Reading antibody mutations against cytochrome c oxidase assembly factor 6 homolog

The starting design is an antibody Fv that has no reliably predicted way of sitting on its target, an avian cytochrome c oxidase assembly factor 6 homolog. All structures and outcomes here come from computation, not from measured binding.

Target: MAAPTMEERKACWGARDEFWQCLDSHGDDAAKCEKLRRAFESRCPQQWVKHFDKRRDFLKYKKKLETEGYHPPEAAGKS

Starting design: VH: QVQLVQSGAEVKKPGASVKVSCKAFGYTFTDNEIHWVRQAPGQGLEWVGWIYPKTGVTNYAQKFQGRVTMTRDTSISTAYMELSRLRSDDTAVYYCARLDDETFAFDIWGQGTMVTVSS VL: DIQMTQSPSSVSASVGDRVTIACRASESVDILLNWYQQRPGKAPQLLIYAASMLQSGVPSRFSGSGSGTDFTLTINSLQPEDFATYYCQQYNHKPTTFGGGTKLEIK

Structure prediction before any mutation:
């Protein structure tokens, strides 16, 4: 898989950011963000969608660890 | 500038322990995992474990479980790795590295600490 | 653990050459594959993250490609400072693992 062009990267990252902001605003209620999810999936290569989903899961786990105390690590990469 | 600065070289006898420090500069120390990676002379890179400085949570490679302890002191932005019951095959350069959690890559490395274990 | 196999283990090349280094994972690591450069006597430095993304400050003559199990690092128009050892690393599976390294030597 070749590197995305700068234009492809800007479109993909931008769609990711809009989708994530929607999730942030709606307590991760994916149903309320379906339109933005589809835009994100259409503008990003599938491998990048998987990558960003894992990164979001990791960020959520990190936040949970900070606010709820210690828990065994979960896999944002199978930690 | 963002950097990690490690303690100096150590010479130890088999059976002893060594504690290496890694001081962070130029960023918020508690935001990122600190990973430890070692490199035996002429060899490749070997992951040892990580610590998350905000909480103190650790995860160690199975090979080092029971012999390694990672700690931190957030008041001086410093991570530590202690390796006990040293043997000659623990001779290596020990690096600390910051995990960038946007990229999942080690974007900043300490300069390395040579630990020599010999009788 | 995921095994990362680099090839070749060493390569001789001249300034100005194009060099390609391969990294193969024993299972898919999606795009969570990083490349590091280690000059003699120095700590490793990040070159490429997420298979193909250049780290800030890295010259554009470096490029990475691949996804899944097969990845390459390419150096276009080698410079004297590029003679070093290169390591790939996967961060998709715990524990993170490194390739065995590829030593790039001056011919």
């Amino acid at each position: 898989m070749a590197a995305p062009t700068m234009e492809e990267r800007k479109a993909c990252w931008g769609a990711r950011d809009e989708f994530w902001q929607c999730l942030d605003s709606h307590g991760d209620d994916a149903a309320k963000c379906e339109k933005l999810r589809r835009a994100f999936e259409s503008r990003c290569p599938q491998q990048w969608v998987k990558h960003f989903d894992k990164r979001r899961d990791f960020l959520k786990y990190k936040k949970k660890l900070e606010t709820e105390g210690y828990h065994p690590p979960e896999a944002a990469g199978k930690s | 500038q963002v950097q990690l600065v490690q303690s100096g070289a150590e010479v130890k006898k088999p059976g002893a322990s060594v504690k290496v420090s890694c001081k962070a500069f130029g960023y918020t120390f508690t935001d990122n995992e600190i990973h430890w990676v070692r490199q035996a002379p002429g060899q490749g890179l070997e992951w040892v474990g990580w610590i998350y400085p905000k909480t103190g949570v650790t995860n160690y490679a199975q090979k080092f479980q029971g012999r390694v302890t990672m700690t931190r002191d957030t008041s001086i932005s410093t991570a530590y790795m202690e390796l006990s019951r040293l043997r000659s095959d623990d001779t290596a350069v020990y690096y600390c590295a910051r995990l960038d959690d946007e990229t999942f890559a080690f974007d900043i490395w300490g300069q390395g600490t040579m630990v020599t274990v010999s009788s | 653990d995921i095994q990362m196999t680099q090839s070749p283990s060493s390569v001789s090349a001249s300034v100005g050459d194009r060099v390609t280094i391969a990294c193969r994972a024993s299972e898919s690591v999606d795009i969570l594959l990083n490349w590091y450069q280690q000059r003699p006597g120095k700590a490793p430095q990040l070159l490429i993250y997420a298979a193909s993304m250049l780290q800030s400050g890295v010259p554009s003559r470096f490029s990475g490609s691949g996804s899944g199990t097969d990845f390459t690092l390419t150096i276009n128009s080698l410079q004297p400072e590029d003679f070093a050892t290169y390591y790939c690393q996967q961060y998709n599976h715990k524990p993170t693992t490194f390739g065995g390294g590829t030593k790039l030597e001056i011919k």

Residues are numbered sequentially along each chain, not by an antibody scheme. Each round mutates the working design, the best so far, and is compared with it.

Q: How does heavy F104->D rate as a change to binding?

A: Harmful, by prediction. An aromatic ring in CDR-H3 becomes a short acid, giving up hydrophobic surface. Neither version is placed firmly enough to trace contacts, and the start remains the working design.

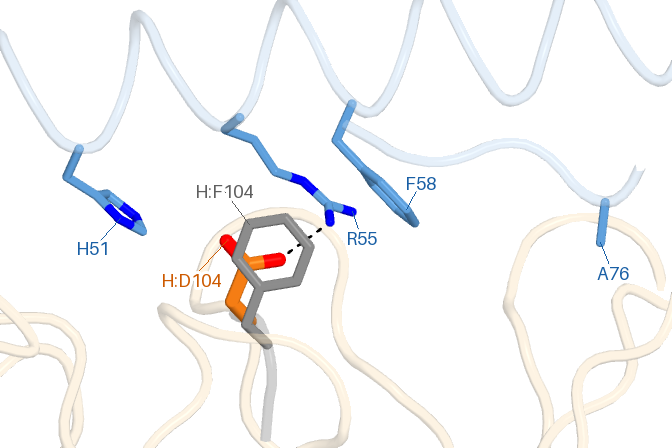
Heavy F104->D near target H51, R55 and F58, with the old side chain gray, the new one orange and target residues blue. In every panel, a dashed line is a polar contact in that particular model; some don't hold up in repeat predictions, and the text doesn't count them.

Q: Would heavy F104->W be worth keeping?

A: No, predicted binding declines. Tryptophan keeps the position aromatic but enlarges it. Bulk may be the trouble, though the uncertain pose cannot confirm that.

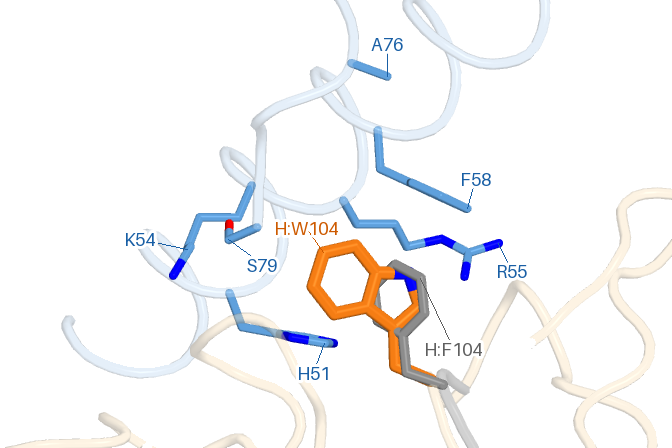
Heavy F104->W with target H51, K54, R55 and F58.

Q: Is heavy D101->I / light A50->F positive, negative or null for affinity?

A: Negative, as modelled. CDR-H3 loses a charge and CDR-L2 gains a ring. Both become more hydrophobic, yet the placement stays unresolved.

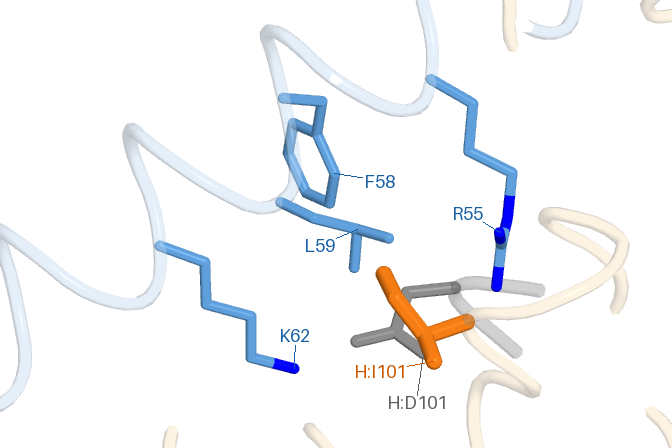
Heavy D101->I beside target R55, F58, L59 and K62.

Q: How would you rate heavy Y52->H / light M53->Q?

A: It is predicted to harm binding. The CDR-H2 ring shrinks and a CDR-L2 methionine becomes a polar amide. No dependable contacts show which matters.

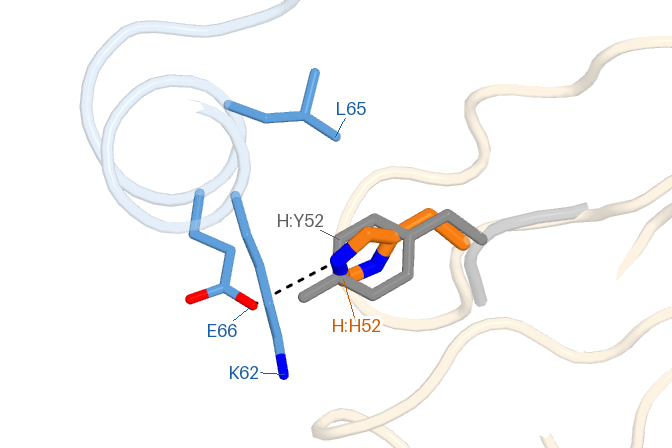
Heavy Y52->H near target K62, L65 and E66.

Q: If heavy K54->Y were adopted, would it earn its place?

A: Not especially; computed binding barely changes. This CDR-H2 position appears to tolerate a ring in place of a positive charge, but the pose remains unsettled and lysine stays.

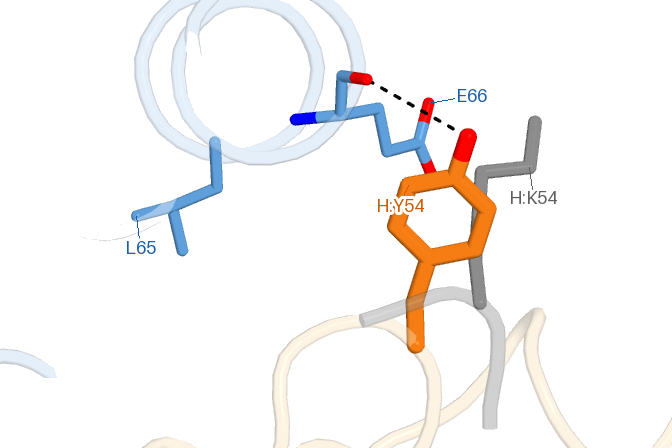
Heavy K54->Y beside target L65 and E66.

Q: Which way does heavy D101->M / light N92->P move affinity?

A: Down, by prediction. Methionine removes the CDR-H3 acid, while proline removes an amide and constrains the CDR-L3 backbone. Either could be responsible.

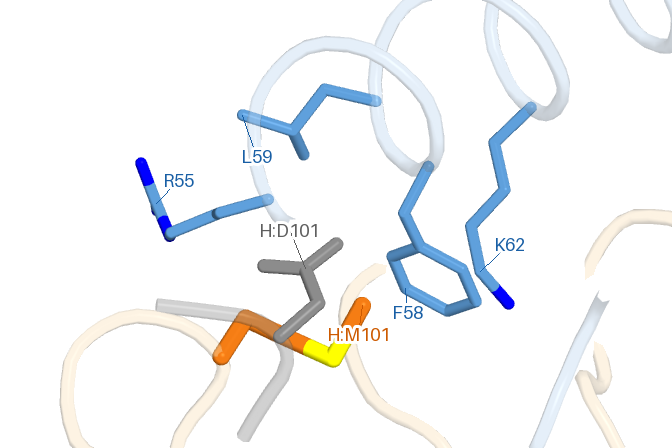
Heavy D101->M with target R55, F58, L59 and K62.

Q: How does light D30->T rate for binding?

A: Harmful, as computed. A CDR-L1 acid becomes small, neutral and branched. The charge may be useful, although there is no trustworthy pose to check.

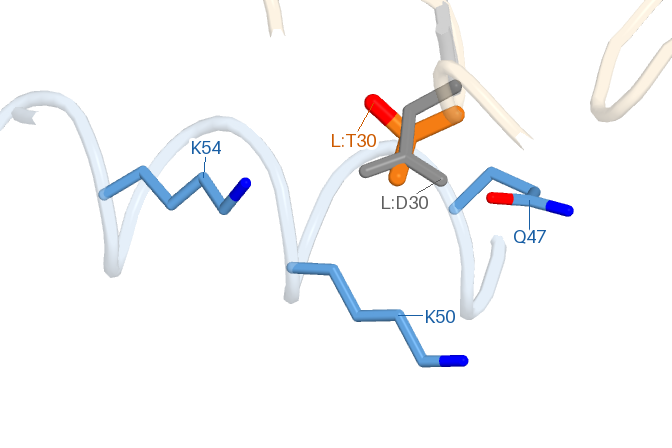
Light D30->T near target Q47, K50 and K54.

Q: Is light D30->Y / light A50->S worth adopting?

A: No, modelled binding falls. The same acid gives way to a ring, and CDR-L2 gains a hydroxyl. This fits a preference for aspartate without isolating it.

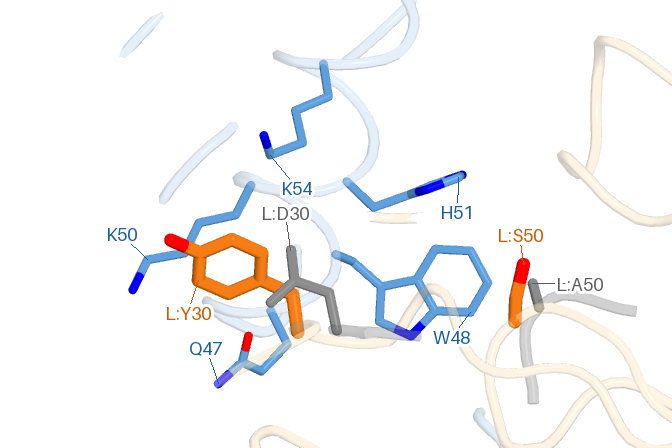
Light D30->Y / light A50->S with target Q47, W48, K50 and H51.

Q: Is heavy Y52->R / light K94->N positive, negative or null?

A: Negative for predicted affinity. CDR-H2 trades a ring for a positive charge, and CDR-L3 loses such a charge. The placement is too doubtful to explain the result.

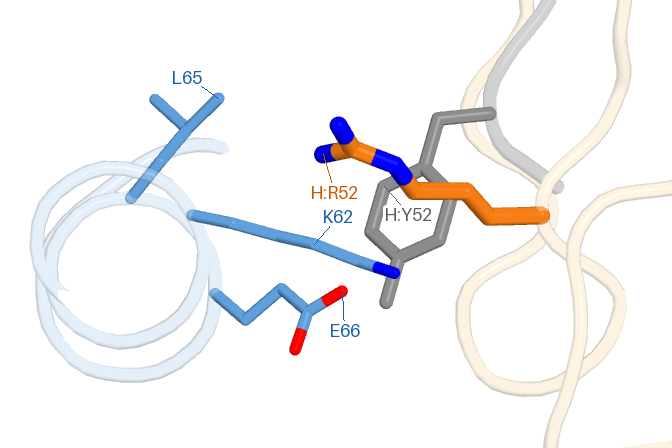
Heavy Y52->R beside target K62, L65 and E66.

Q: What is the verdict on heavy Y52->K / light D30->W?

A: Expected to harm binding. Lysine replaces the ring and a bulky indole replaces the acid. Each replacement of heavy Y52 has fared worse, but always alongside another mutation.

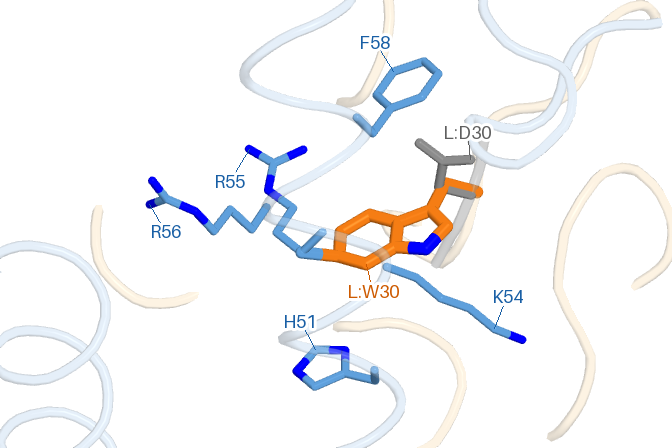
Light D30->W near target H51, K54, R55 and F58, with the old binder overlaid on the new pose.

Q: Would light M53->I / light K94->F be worth carrying forward?

A: No, binding is predicted to weaken. CDR-L2 takes a branched side chain and CDR-L3 swaps a charge for a ring. Their effects cannot be separated here.

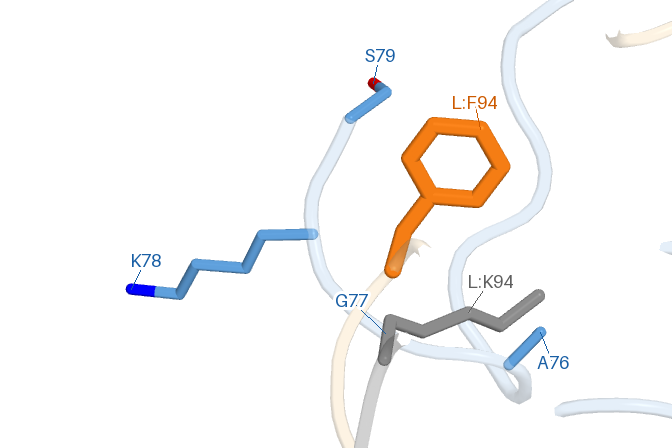
Light K94->F with target A76, G77, K78 and S79.

Q: Is heavy T55->W a plus, a minus or neither for affinity?

A: A minus, as modelled. A small polar CDR-H2 residue becomes very large. Crowding is plausible, but no reliable contacts demonstrate it.

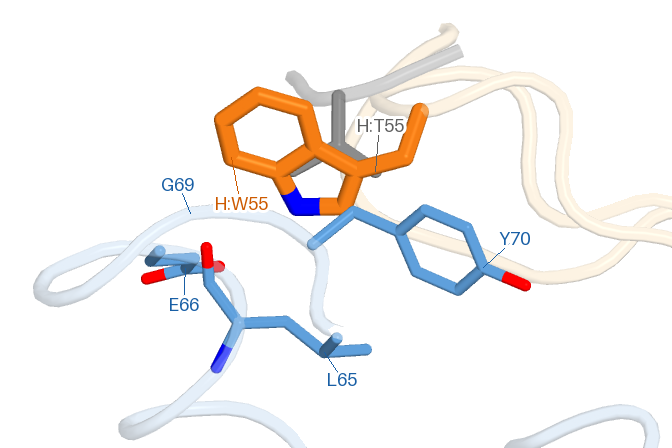
Heavy T55->W near target L65, E66, G69 and Y70.

Q: How does light L32->F rate as a change to binding?

A: Beneficial, by prediction. With leucine the antibody has no clear placement; with phenylalanine it does, and this CDR-L1 ring rests against target K50 and K54. Lysine carries a long hydrocarbon stem beneath its charge, and a flat ring probably covers those stems better. This becomes the working design.

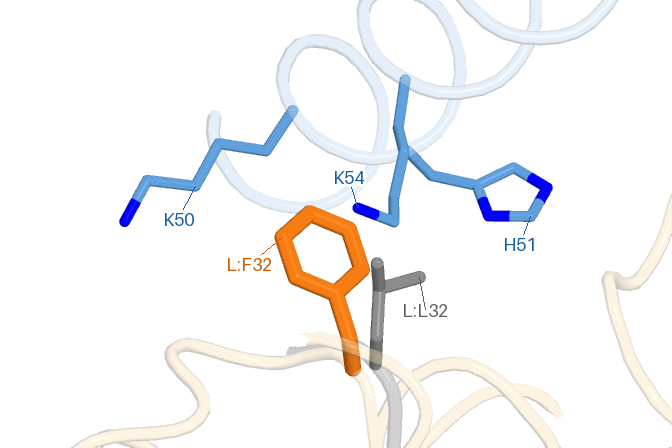
Light L32->F near target K50, H51 and K54, with the old binder overlaid on the new pose.

Q: If heavy F104->L / light M53->I were adopted, would it be worth keeping?

A: Yes, predicted binding improves greatly. Heavy L104 nestles against target H51, K54, R55 and F58, as the phenylalanine does. Light M53 touches target Q47, W48 and H51, whereas isoleucine touches only W48.

Elsewhere, heavy D101 now packs against target K62, and light N92 and K94 gain hydrogen bonds to target K54 and Y61, respectively. Light S52 loses its bond to target Q47. The more compact side chains may let neighbouring loops settle closer, but neither mutation can be credited alone. Both join the working design.

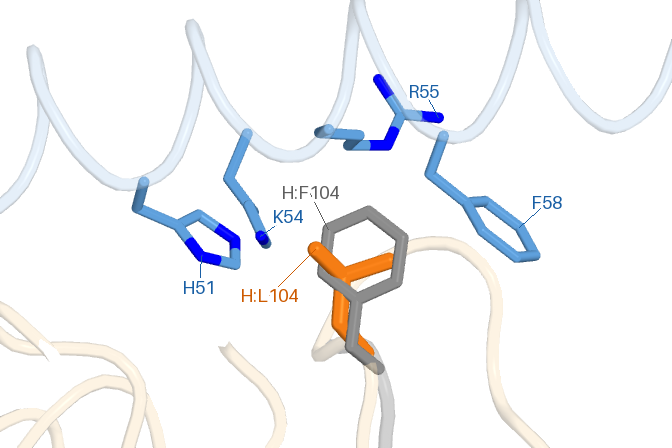
Heavy F104->L with target H51, K54, R55 and F58.

Q: Is heavy V57->L / light A50->N positive, negative or null for affinity?

A: Strongly negative, as computed. In CDR-H2, heavy V57 lies against target P72, while leucine meets target L65 instead. Light N50 keeps alanine's contact with target H51 and adds a hydrogen bond to the target Q47 backbone, but the bond from light K94 to target Y61 disappears. Both side chains grow, perhaps disturbing a close fit that an added bond cannot rescue. Neither is kept.

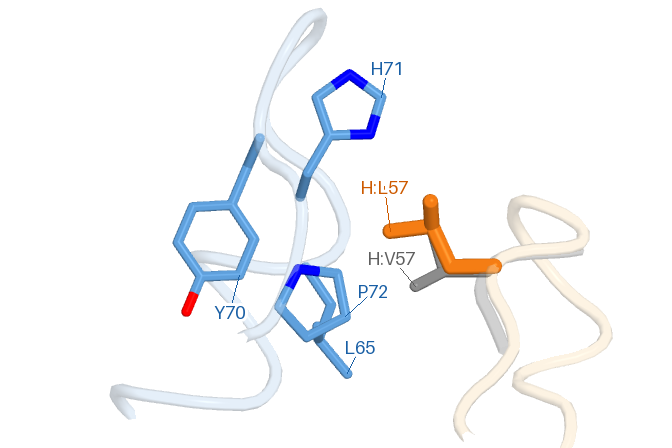
Heavy V57->L beside target L65, Y70, H71 and P72.

Q: How would you rate heavy E33->L / heavy L99->Y?

A: It is predicted to benefit binding. In CDR-H1, heavy E33 only grazes target F58, Y61 and L65, whereas leucine packs against F58. In CDR-H3, heavy Y99 keeps its predecessor's contact with that ring. Leucine and tyrosine plausibly give target F58 better surroundings than a pair containing an acid, though their shares are unknown.

Heavy N59 also gains contact with target P72, and heavy Y60 forms a backbone-to-backbone hydrogen bond with target A75. Heavy D101 stops packing against target K62, and light K94 loses its bond to target Y61. The working design takes both mutations.

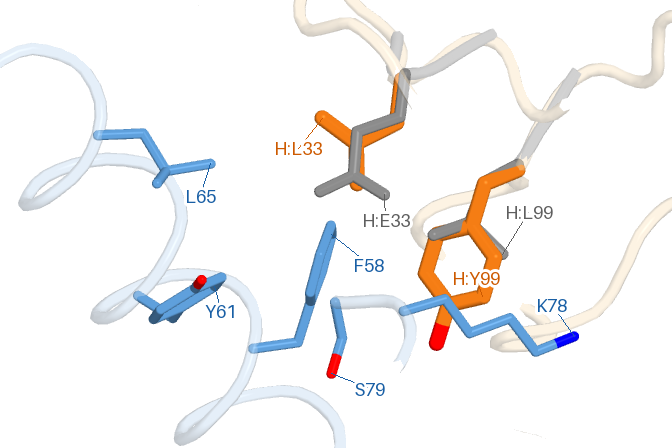
Heavy E33->L / heavy L99->Y with target F58, Y61 and L65.

Q: Would light F32->Y be worth adopting?

A: Not especially; modelled binding hardly moves. Either ring lies against target K50 and K54, and tyrosine adds a hydrogen bond to the K50 backbone. Light S52 gains a backbone bond with target M1, while heavy Y60 loses its bond with target A75 and heavy Q65 leaves target E74. The gains and losses may cancel, and phenylalanine stays.

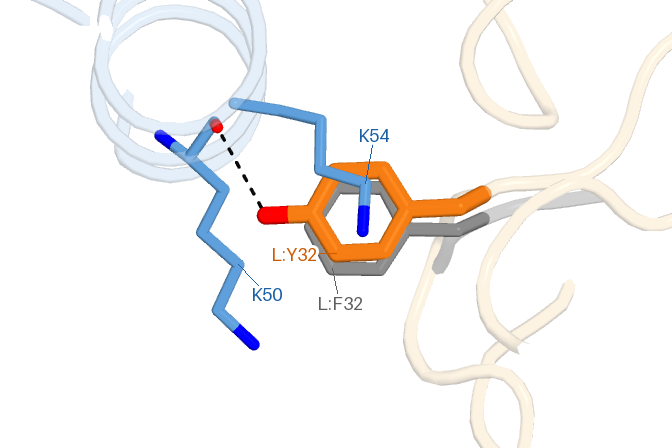
Light F32->Y beside target K50 and K54.

The best design overall carries heavy E33->L / heavy L99->Y / heavy F104->L / light L32->F / light M53->I. Its predicted binding is far better than the start's, and its interface is modelled with confidence.

Final design: VH: QVQLVQSGAEVKKPGASVKVSCKAFGYTFTDNLIHWVRQAPGQGLEWVGWIYPKTGVTNYAQKFQGRVTMTRDTSISTAYMELSRLRSDDTAVYYCARYDDETLAFDIWGQGTMVTVSS VL: DIQMTQSPSSVSASVGDRVTIACRASESVDIFLNWYQQRPGKAPQLLIYAASILQSGVPSRFSGSGSGTDFTLTINSLQPEDFATYYCQQYNHKPTTFGGGTKLEIK

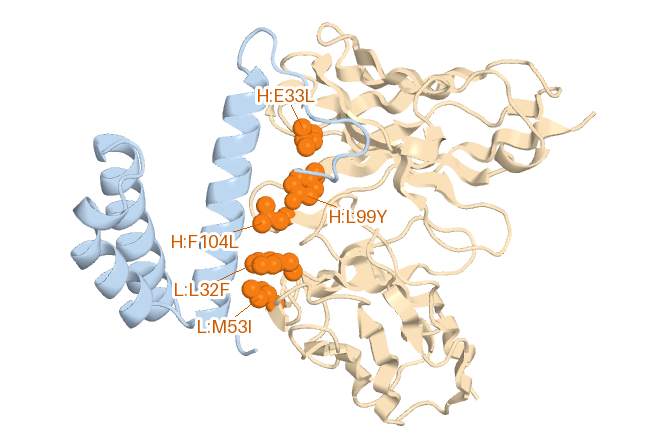
The whole final complex, with the target pale blue, the binder pale orange and side chains that differ from the start as orange spheres.

On this target, the predictions favor hydrophobic side chains around the helical stretch from Q47 to F58. Heavy L33, Y99 and L104 gather at target F58, with L104 also meeting target H51, K54 and R55. An aromatic ring at light 32, phenylalanine or tyrosine, covers target K50 and K54, and light I53 meets target W48. Farther along, heavy W50 and Y52 lay rings against target L65, while heavy V57 and N59 touch the target loop at P72.

Around that packing, the predictions favor acids facing the target's lysines: light D30 forms a salt bridge with target K50, and heavy D101 with target K62. Heavy Y52 hydrogen-bonds to target E66. Heavy K54 pairs with that glutamate too, although tyrosine does about as well there in the starting design.

They disfavor aspartate or tryptophan at heavy 104, tryptophan at heavy 55 and loss of the light D30 acid. Replacing heavy Y52 or D101, or enlarging heavy V57 or light A50, also looks unfavorable, though that evidence comes only from paired mutations.